# Substitutions in an antibody Fv against an Enterobacterales galectin

The target is a galectin from Enterobacterales.

Target sequence: MNFINCIHNKFLEQLFPKGLQEPVLLGQLGLDLADRASINIHVTQKPAIEINKWGVWGEDYNIIVIKLIGQFLSKIDVINWQCVDFCFLEFSQEDDIIQLNFNGNAWSVKIELRSLTFQGCDVYIK

Starting Fv, with its heavy chain (HC) and light chain (LC) each numbered sequentially: VH: QVQLVQSGAEVKKPGASVKVSCKASGYTFTWYPINWMRQAPGQGLEWMGWIFTGSGNPTYADKFQGRVTFTLDTSISTAYMELSRLRSDDTAVYYCARTNNYEPALDYWGQGTLVTVSS VL: DVVMTQSPLSLPVTLGQPASISCRSSQSLLLGKGHNYLHWYLQKPGQSPQLLIYLASNRASGVPDRFSGSGSGTDFTLKISRVEAEDVGVYYCMQLLKLPITFGQGTKLEIK

Backbone model:
Amino acid sequence: MNFINCIHNKFLEQLFPKGLQEPVLLGQLGLDLADRASINIHVTQKPAIEINKWGVWGEDYNIIVIKLIGQFLSKIDVINWQCVDFCFLEFSQEDDIIQLNFNGNAWSVKIELRSLTFQGCDVYIK
Amino acid sequence: QVQLVQSGAEVKKPGASVKVSCKASGYTFTWYPINWMRQAPGQGLEWMGWIFTGSGNPTYADKFQGRVTFTLDTSISTAYMELSRLRSDDTAVYYCARTNNYEPALDYWGQGTLVTVSS
Amino acid sequence: DVVMTQSPLSLPVTLGQPASISCRSSQSLLLGKGHNYLHWYLQKPGQSPQLLIYLASNRASGVPDRFSGSGSGTDFTLKISRVEAEDVGVYYCMQLLKLPITFGQGTKLEIK
Repeated sequence: MNFINCIHNKFLEQLFPKGLQEPVLLGQLGLDLADRASINIHVTQKPAIEINKWGVWGEDYNIIVIKLIGQFLSKIDVINWQCVDFCFLEFSQEDDIIQLNFNGNAWSVKIELRSLTFQGCDVYIK
Repeated sequence: QVQLVQSGAEVKKPGASVKVSCKASGYTFTWYPINWMRQAPGQGLEWMGWIFTGSGNPTYADKFQGRVTFTLDTSISTAYMELSRLRSDDTAVYYCARTNNYEPALDYWGQGTLVTVSS
Repeated sequence: DVVMTQSPLSLPVTLGQPASISCRSSQSLLLGKGHNYLHWYLQKPGQSPQLLIYLASNRASGVPDRFSGSGSGTDFTLKISRVEAEDVGVYYCMQLLKLPITFGQGTKLEIK
């Protein structure tokens, strides 16, 4: 089971049928009410399908932002947020608990929650 | 000192399975993914996949999908690679190596395990 | 998959002379805060590979300063300023940006 399957969204599964196979960036982490967070993951991996409104990959966009809402948060640990960079996302799902681990040189972000809900994608070029 | 120590050489017949162990020491095992590579005699290096040691989630290279299984015993800081339905062209030295999250490279390698598949 | 192409594949060198190995990737390896996810390894005869250079240009701990790496994007070079007998072996470049992880074919360095 890959991270994309953990979200249970058909559109995301069409975009990334083999899951996320490249480093990703946790670009935004927004804390809302005590048990909710916005989790926006920036992906530089080319999608497996073309989306007409996004234009041409590599010319009009080369980053896809996967916007997620996490609910029933039980843990958020953030070390050195200012150092956050691209990393391979480690996740697990066991007994209804989802763990997301972003790790790199001298920084980490660890998130525990019970659900992730897809909110949509934004695209941009960098 | 970071060290990865692998199990000893194996001789197997075609159709059998082999399980190679990789015991880590000198660091926190669950912080660094373990990779598996192989090298056939006189050939280059081939990545077989990796496993996140914190979650136990493996990723397999397409070529090995369906024949290889990565597992962990975190209580003894050990990773395992099992390759099934062995063929003569699976004869190779098998290596484990960790991914360094700080230098994102394969910084420490096991000594290698020769697996010979012959009738 | 990202294809890693090394040249030359065989490199006979006279002791004390410089050596240079090229590695080209089929896709750019530059990402994030300016890092090139390209690494160099040496496999000495009968040994496992050992890390020489990480992120294109950084020497791993214990690696002599006669080894240097350079390049960015798709074109990378490993240089040995003065080859010694202990440098004999097969050199591999490797990318750790996109799965599957891929290696170059290897460059066998020999003393002639």

Every structure and binding outcome described here is computed rather than measured.

## LC K33G

LC K33G, in CDR-L1, is predicted to weaken binding relative to the starting design. LC Lys33 hydrogen-bonds to the backbone of target Gln82 and lies against target Asp85. Glycine has no side chain to do this, which may explain the loss, although the variant cannot be placed reliably on the target.

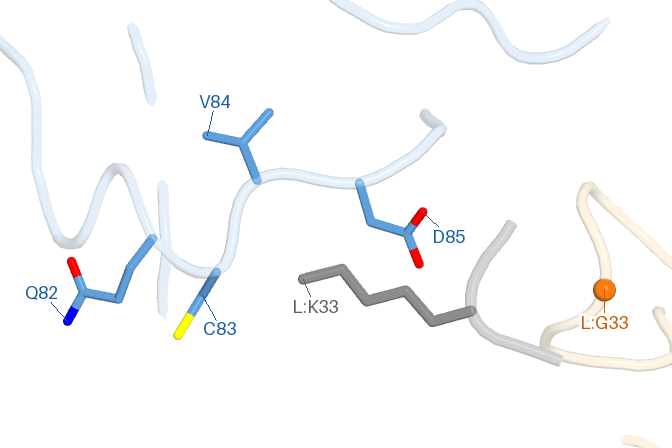
LC K33G laid onto the earlier pose near target Gln82 to Asp85, with the old residue gray, the new one orange and the target blue. The close-ups each come from a single predicted structure, whose polar contacts are dashed; the description keeps to bonds found in a majority of the models.

## LC K33Y

A tyrosine at the same position, LC K33Y, is also predicted to weaken binding. Its pose is uncertain, but bulk alone seems a poor replacement for a flexible, positive side chain beside the acidic target Asp85. The starting design remains the running best.

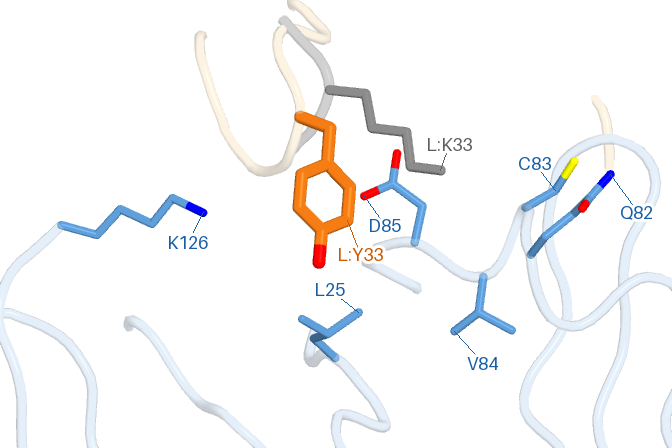
LC K33Y with target Leu25, Gln82 to Asp85 and Lys126.

## LC I101F

In CDR-L3, LC I101F is predicted to strengthen binding. LC Ile101 makes no consistent contact with the target, whereas the phenylalanine meets target Phe88. The larger ring probably reaches nonpolar surface that isoleucine cannot. This design becomes the running best.

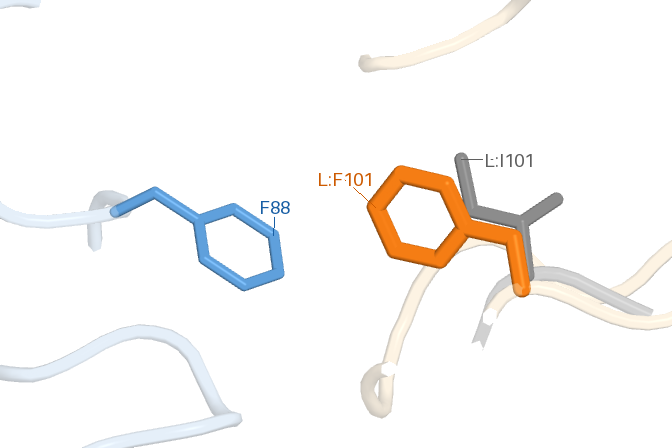
LC I101F beside target Phe88.

## HC S55R

Predicted binding is essentially unchanged by HC S55R, in CDR-H2. HC Ser55 rests against target Glu90 and hydrogen-bonds to it through both backbone and side chain. Arginine instead forms a salt bridge with target Glu94, hydrogen-bonds to target Gln99 and touches target Ser92. The two sets of contacts appear to be of similar worth, and serine stays.

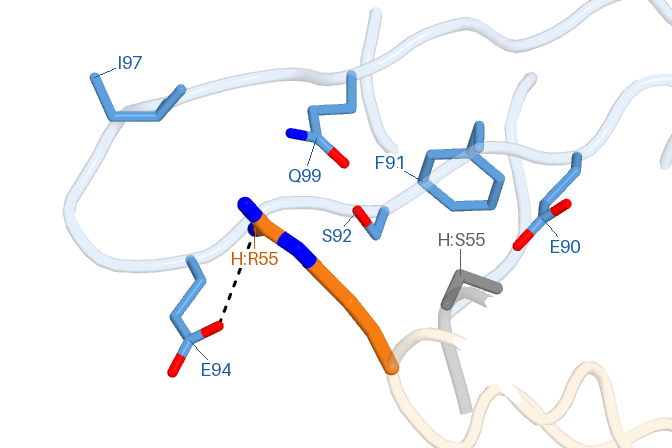
HC S55R with target Glu90, Ser92, Glu94 and Gln99.

## LC L99N

LC L99N, in CDR-L3, is predicted to strengthen binding. LC Leu99 lies against target Gln21 and shares a backbone-to-backbone hydrogen bond with it; asparagine instead bonds through its backbone to target Glu22.

The pose also shifts. HC Ser55 now meets target Phe91, and HC Asn57 meets target Met1 and Asn2, while packing is lost between HC Tyr102 and target Asn105 and between LC Lys98 and target Glu22. The gain may therefore owe as much to this rearrangement as to the amide itself. The substitution joins LC I101F in the running best.

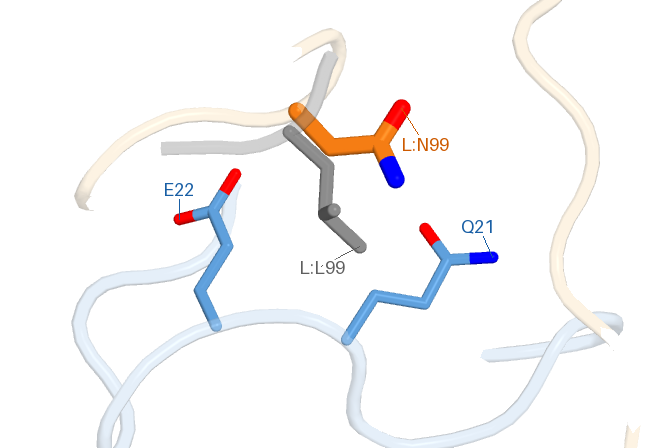
LC L99N near target Gln21 and Glu22, with the old binder laid onto the new pose.

## HC P33S, HC Y102W and LC N99L

Combining HC P33S, HC Y102W and LC N99L leaves predicted binding about level. In CDR-H1, serine loses the marginal contact of HC Pro33 with target Glu90. In CDR-H3, HC Tyr102 touches target Asn103 and makes a backbone hydrogen bond with target Asn105; tryptophan gives up that bond but covers target Cys87 and Asn103 to Asn105. LC Leu99 recovers its bond to target Gln21 and touches target Phe88.

As the pose moves, HC Ser55 returns from target Phe91 to Glu90, HC Asn101 gains a backbone bond with target Phe88, and HC Asn57 leaves the target's N-terminus. Gains and losses seem to cancel, and the combination is not kept.

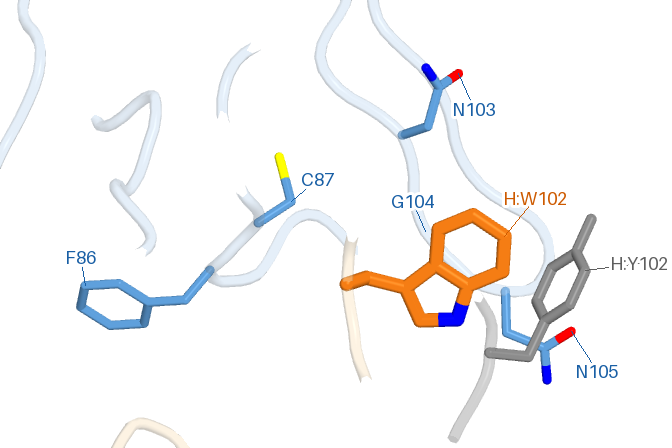
HC Y102W near target Cys87 and Asn103 to Asn105, with the old binder laid onto the new pose.

## LC K33F

LC K33F is predicted to weaken binding sharply. In the running best, LC Lys33 hydrogen-bonds to the backbones of target Gln82 and Val84, while its own backbone bonds to target Asp85. A phenyl ring cannot donate the side-chain bonds, a likely cause of the loss, and no dependable pose emerges.

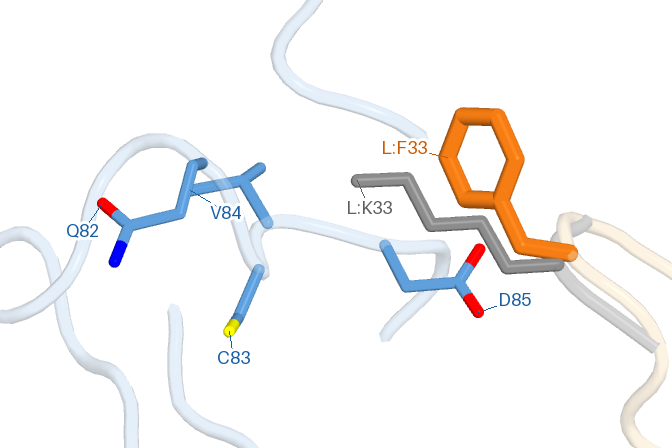
LC K33F with target Gln82 to Asp85.

## LC K33I

With LC K33I, binding is again predicted to weaken greatly, and the placement of the Fv is unresolved. Like glycine, tyrosine and phenylalanine, isoleucine lacks an amine on a long, flexible chain. This suggests that the site depends on the charge and reach of lysine, which is retained.

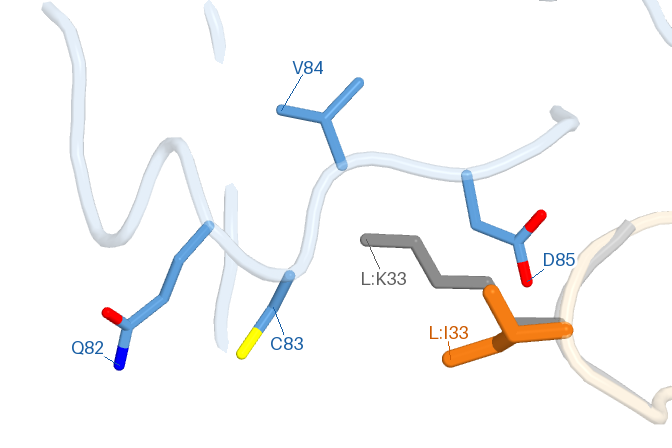
LC K33I with target Gln82 to Asp85.

## LC L97Y

The CDR-L3 substitution LC L97Y is predicted to weaken binding substantially and is dropped. LC Leu97 sits against target Pro23, a compact nonpolar pairing. Tyrosine may be too large or too polar here, but the model gives no trustworthy pose in which to check this.

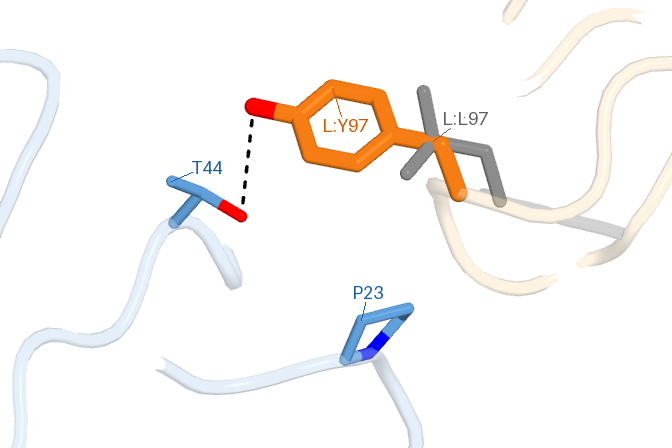
LC L97Y near target Pro23 and Thr44.

## LC K98L

At the neighboring position, LC K98L is predicted to weaken binding markedly. LC Lys98 forms a salt bridge with target Glu22 and a hydrogen bond to the backbone of target Thr44. Leucine makes neither and only grazes the glutamate. Losing both polar interactions probably accounts for the result, and the running best keeps lysine.

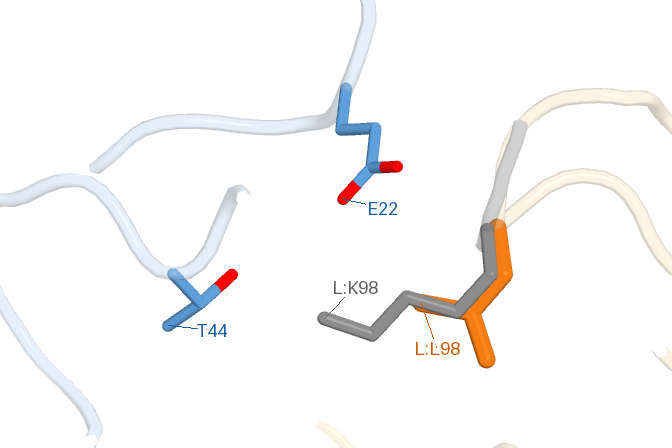
LC K98L with target Glu22 and Thr44.

## HC N101G, LC L31A and LC L96A

Together, HC N101G, LC L31A and LC L96A are predicted to weaken binding severely. In the running best, HC Asn101 in CDR-H3 touches target Glu90, LC Leu31 in CDR-L1 covers target Pro23 and Phe86, and LC Leu96 in CDR-L3 meets target Phe88. Shortening all three plausibly removes too much packing, but the resulting pose is uncertain and no single substitution can be blamed. The design is set aside.

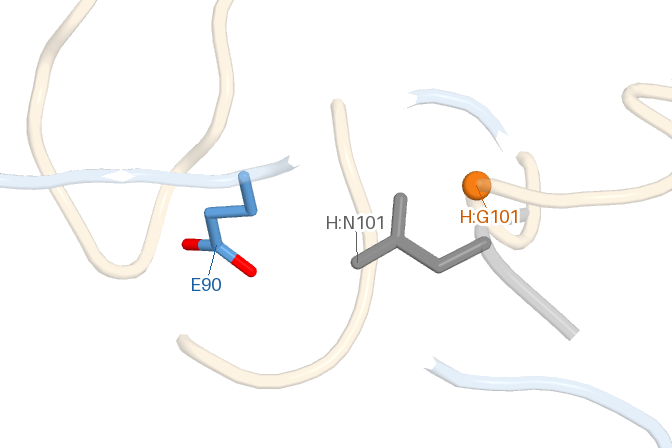
HC N101G beside target Glu90.

## HC N101Q

HC N101Q makes little difference to predicted binding. The longer amide contacts target Asn103 in place of Glu90. Elsewhere, HC Ser55 trades target Phe91 for Ser92, HC Asn57 loses target Met1, and LC Lys98 and LC Asn99 gain packing against target Glu22 and Gln21, respectively. These exchanges appear to balance, and asparagine stays.

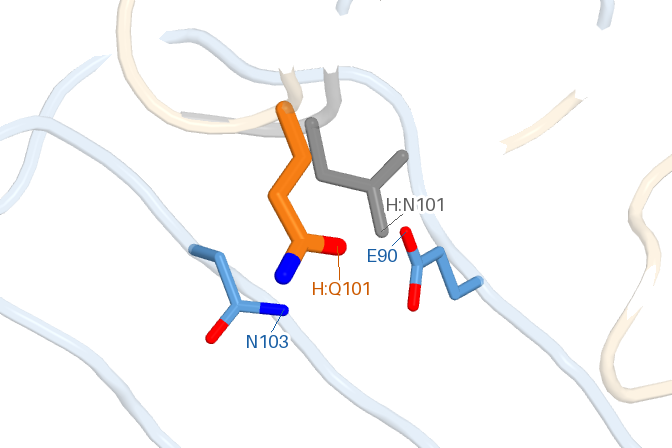
HC N101Q with target Glu90 and Asn103.

## HC F52Y, HC G54A and HC S55K

Three CDR-H2 substitutions, HC F52Y, HC G54A and HC S55K, are jointly predicted to weaken binding considerably. HC Tyr52 keeps the ring contact with target Glu90 and adds a hydrogen bond to the backbone of target Leu89. HC Ala54 loses glycine's faint contact with target Ser92. HC Lys55 gives up serine's contact with target Phe91 for target Ser92 and Gln93, bonding to the latter's backbone.

Smaller changes follow at HC Asn57 and LC Lys98. The contacts do not explain so large a loss, and the running best is unchanged.

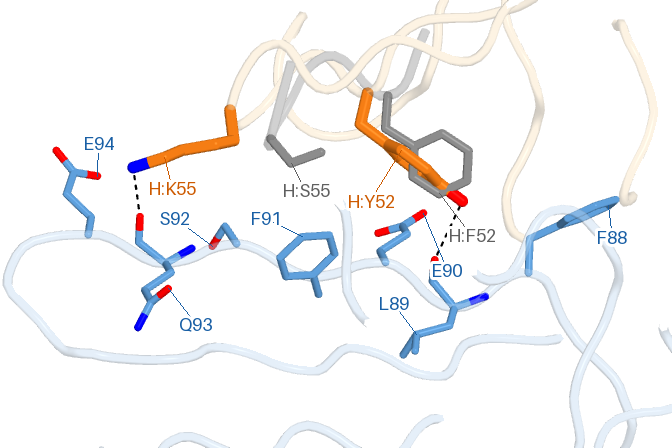
HC S55K and HC F52Y along target Phe88 to Glu94.

## HC Y102W, LC L96A and LC N99L

The combination of HC Y102W, LC L96A and LC N99L is predicted to strengthen binding. HC Trp102 lies across target Asn103, Gly104 and Asn105, replacing tyrosine's backbone bond with broader packing. LC Ala96 only brushes target Phe88, against which leucine had packed. LC Leu99 now contacts that ring and exchanges asparagine's bond to target Glu22 for one to Gln21. HC Ser55 moves from target Phe91 back to Glu90, and HC Asn57 leaves the target's N-terminus to bond with the backbone of target Phe91.

The earlier, neutral combination with tryptophan had HC P33S in place of LC L96A. Alanine may ease crowding around target Phe88, or keeping HC Pro33 may matter; no design separates these possibilities. All three substitutions enter the running best.

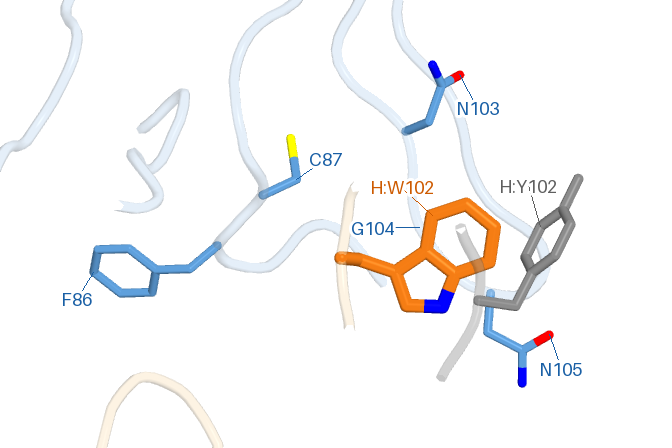
HC Y102W near target Asn103 to Asn105, with the old binder laid onto the new pose.

## LC Y37W

Predicted binding holds steady with LC Y37W, in CDR-L1. LC Tyr37 touches target Pro23, and tryptophan extends this contact to target Phe86 and Phe88, while HC Ser55 loses its packing against target Glu90. The added aromatic surface brings no evident net benefit, so tyrosine stays.

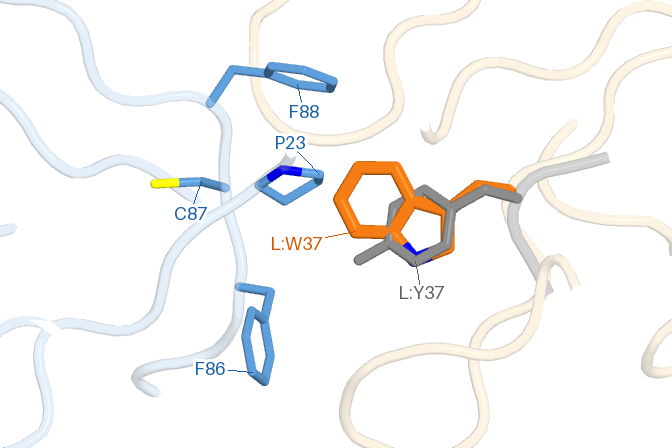
LC Y37W with target Pro23, Phe86 and Phe88.

## The design with HC Y102W, LC L96A and LC I101F

The best design overall differs from the start by HC Y102W, LC L96A and LC I101F, with LC position 99 back at leucine. It is predicted to bind far more strongly than the start, and its interface is modelled with confidence.

Final sequence: VH: QVQLVQSGAEVKKPGASVKVSCKASGYTFTWYPINWMRQAPGQGLEWMGWIFTGSGNPTYADKFQGRVTFTLDTSISTAYMELSRLRSDDTAVYYCARTNNWEPALDYWGQGTLVTVSS VL: DVVMTQSPLSLPVTLGQPASISCRSSQSLLLGKGHNYLHWYLQKPGQSPQLLIYLASNRASGVPDRFSGSGSGTDFTLKISRVEAEDVGVYYCMQALKLPFTFGQGTKLEIK

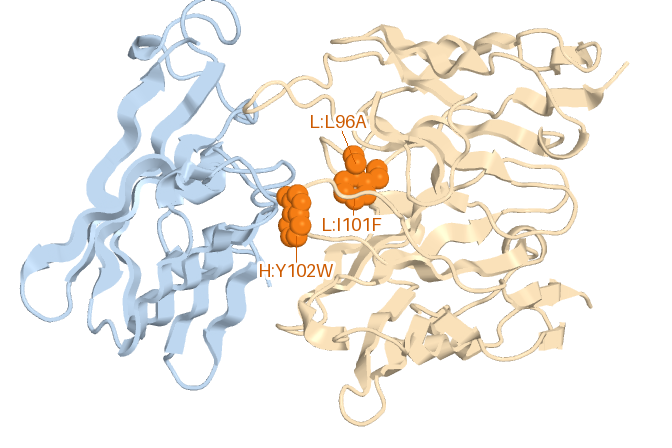
The final complex, with the target pale blue, the binder pale orange and the side chains that differ from the start as orange spheres.

## What the predictions favor

The predictions favor nonpolar cover over two target patches. Target Phe88 is met by HC Trp50, HC Pro104, LC Leu99 and LC Phe101, the last of which improves predicted binding as a single substitution. Target Pro23 is covered by LC Leu31, LC Tyr37 and LC Leu97.

Around these patches, they favor lysine at LC 33, beside target Asp85 and the neighboring backbone, and at LC 98, opposite target Glu22. HC Asp62 adds a salt bridge to target Lys18. Small polar residues, HC Ser55, HC Asn57 and HC Asn101, hydrogen-bond along target Phe88 to Phe91, while HC Phe52 rests on target Glu90 and an aromatic at HC 102 covers target Asn103 to Asn105. There is some latitude: HC 55 tolerates arginine, HC 101 glutamine, LC 37 tryptophan and LC 99 asparagine.

The predictions disfavor replacing either lysine with an uncharged residue of the kinds tried, or placing tyrosine at LC 97. They also disfavor shortening HC 101, LC 31 and LC 96 together, and enlarging HC 52, 54 and 55 together. Extra contacts alone do not reliably strengthen predicted binding.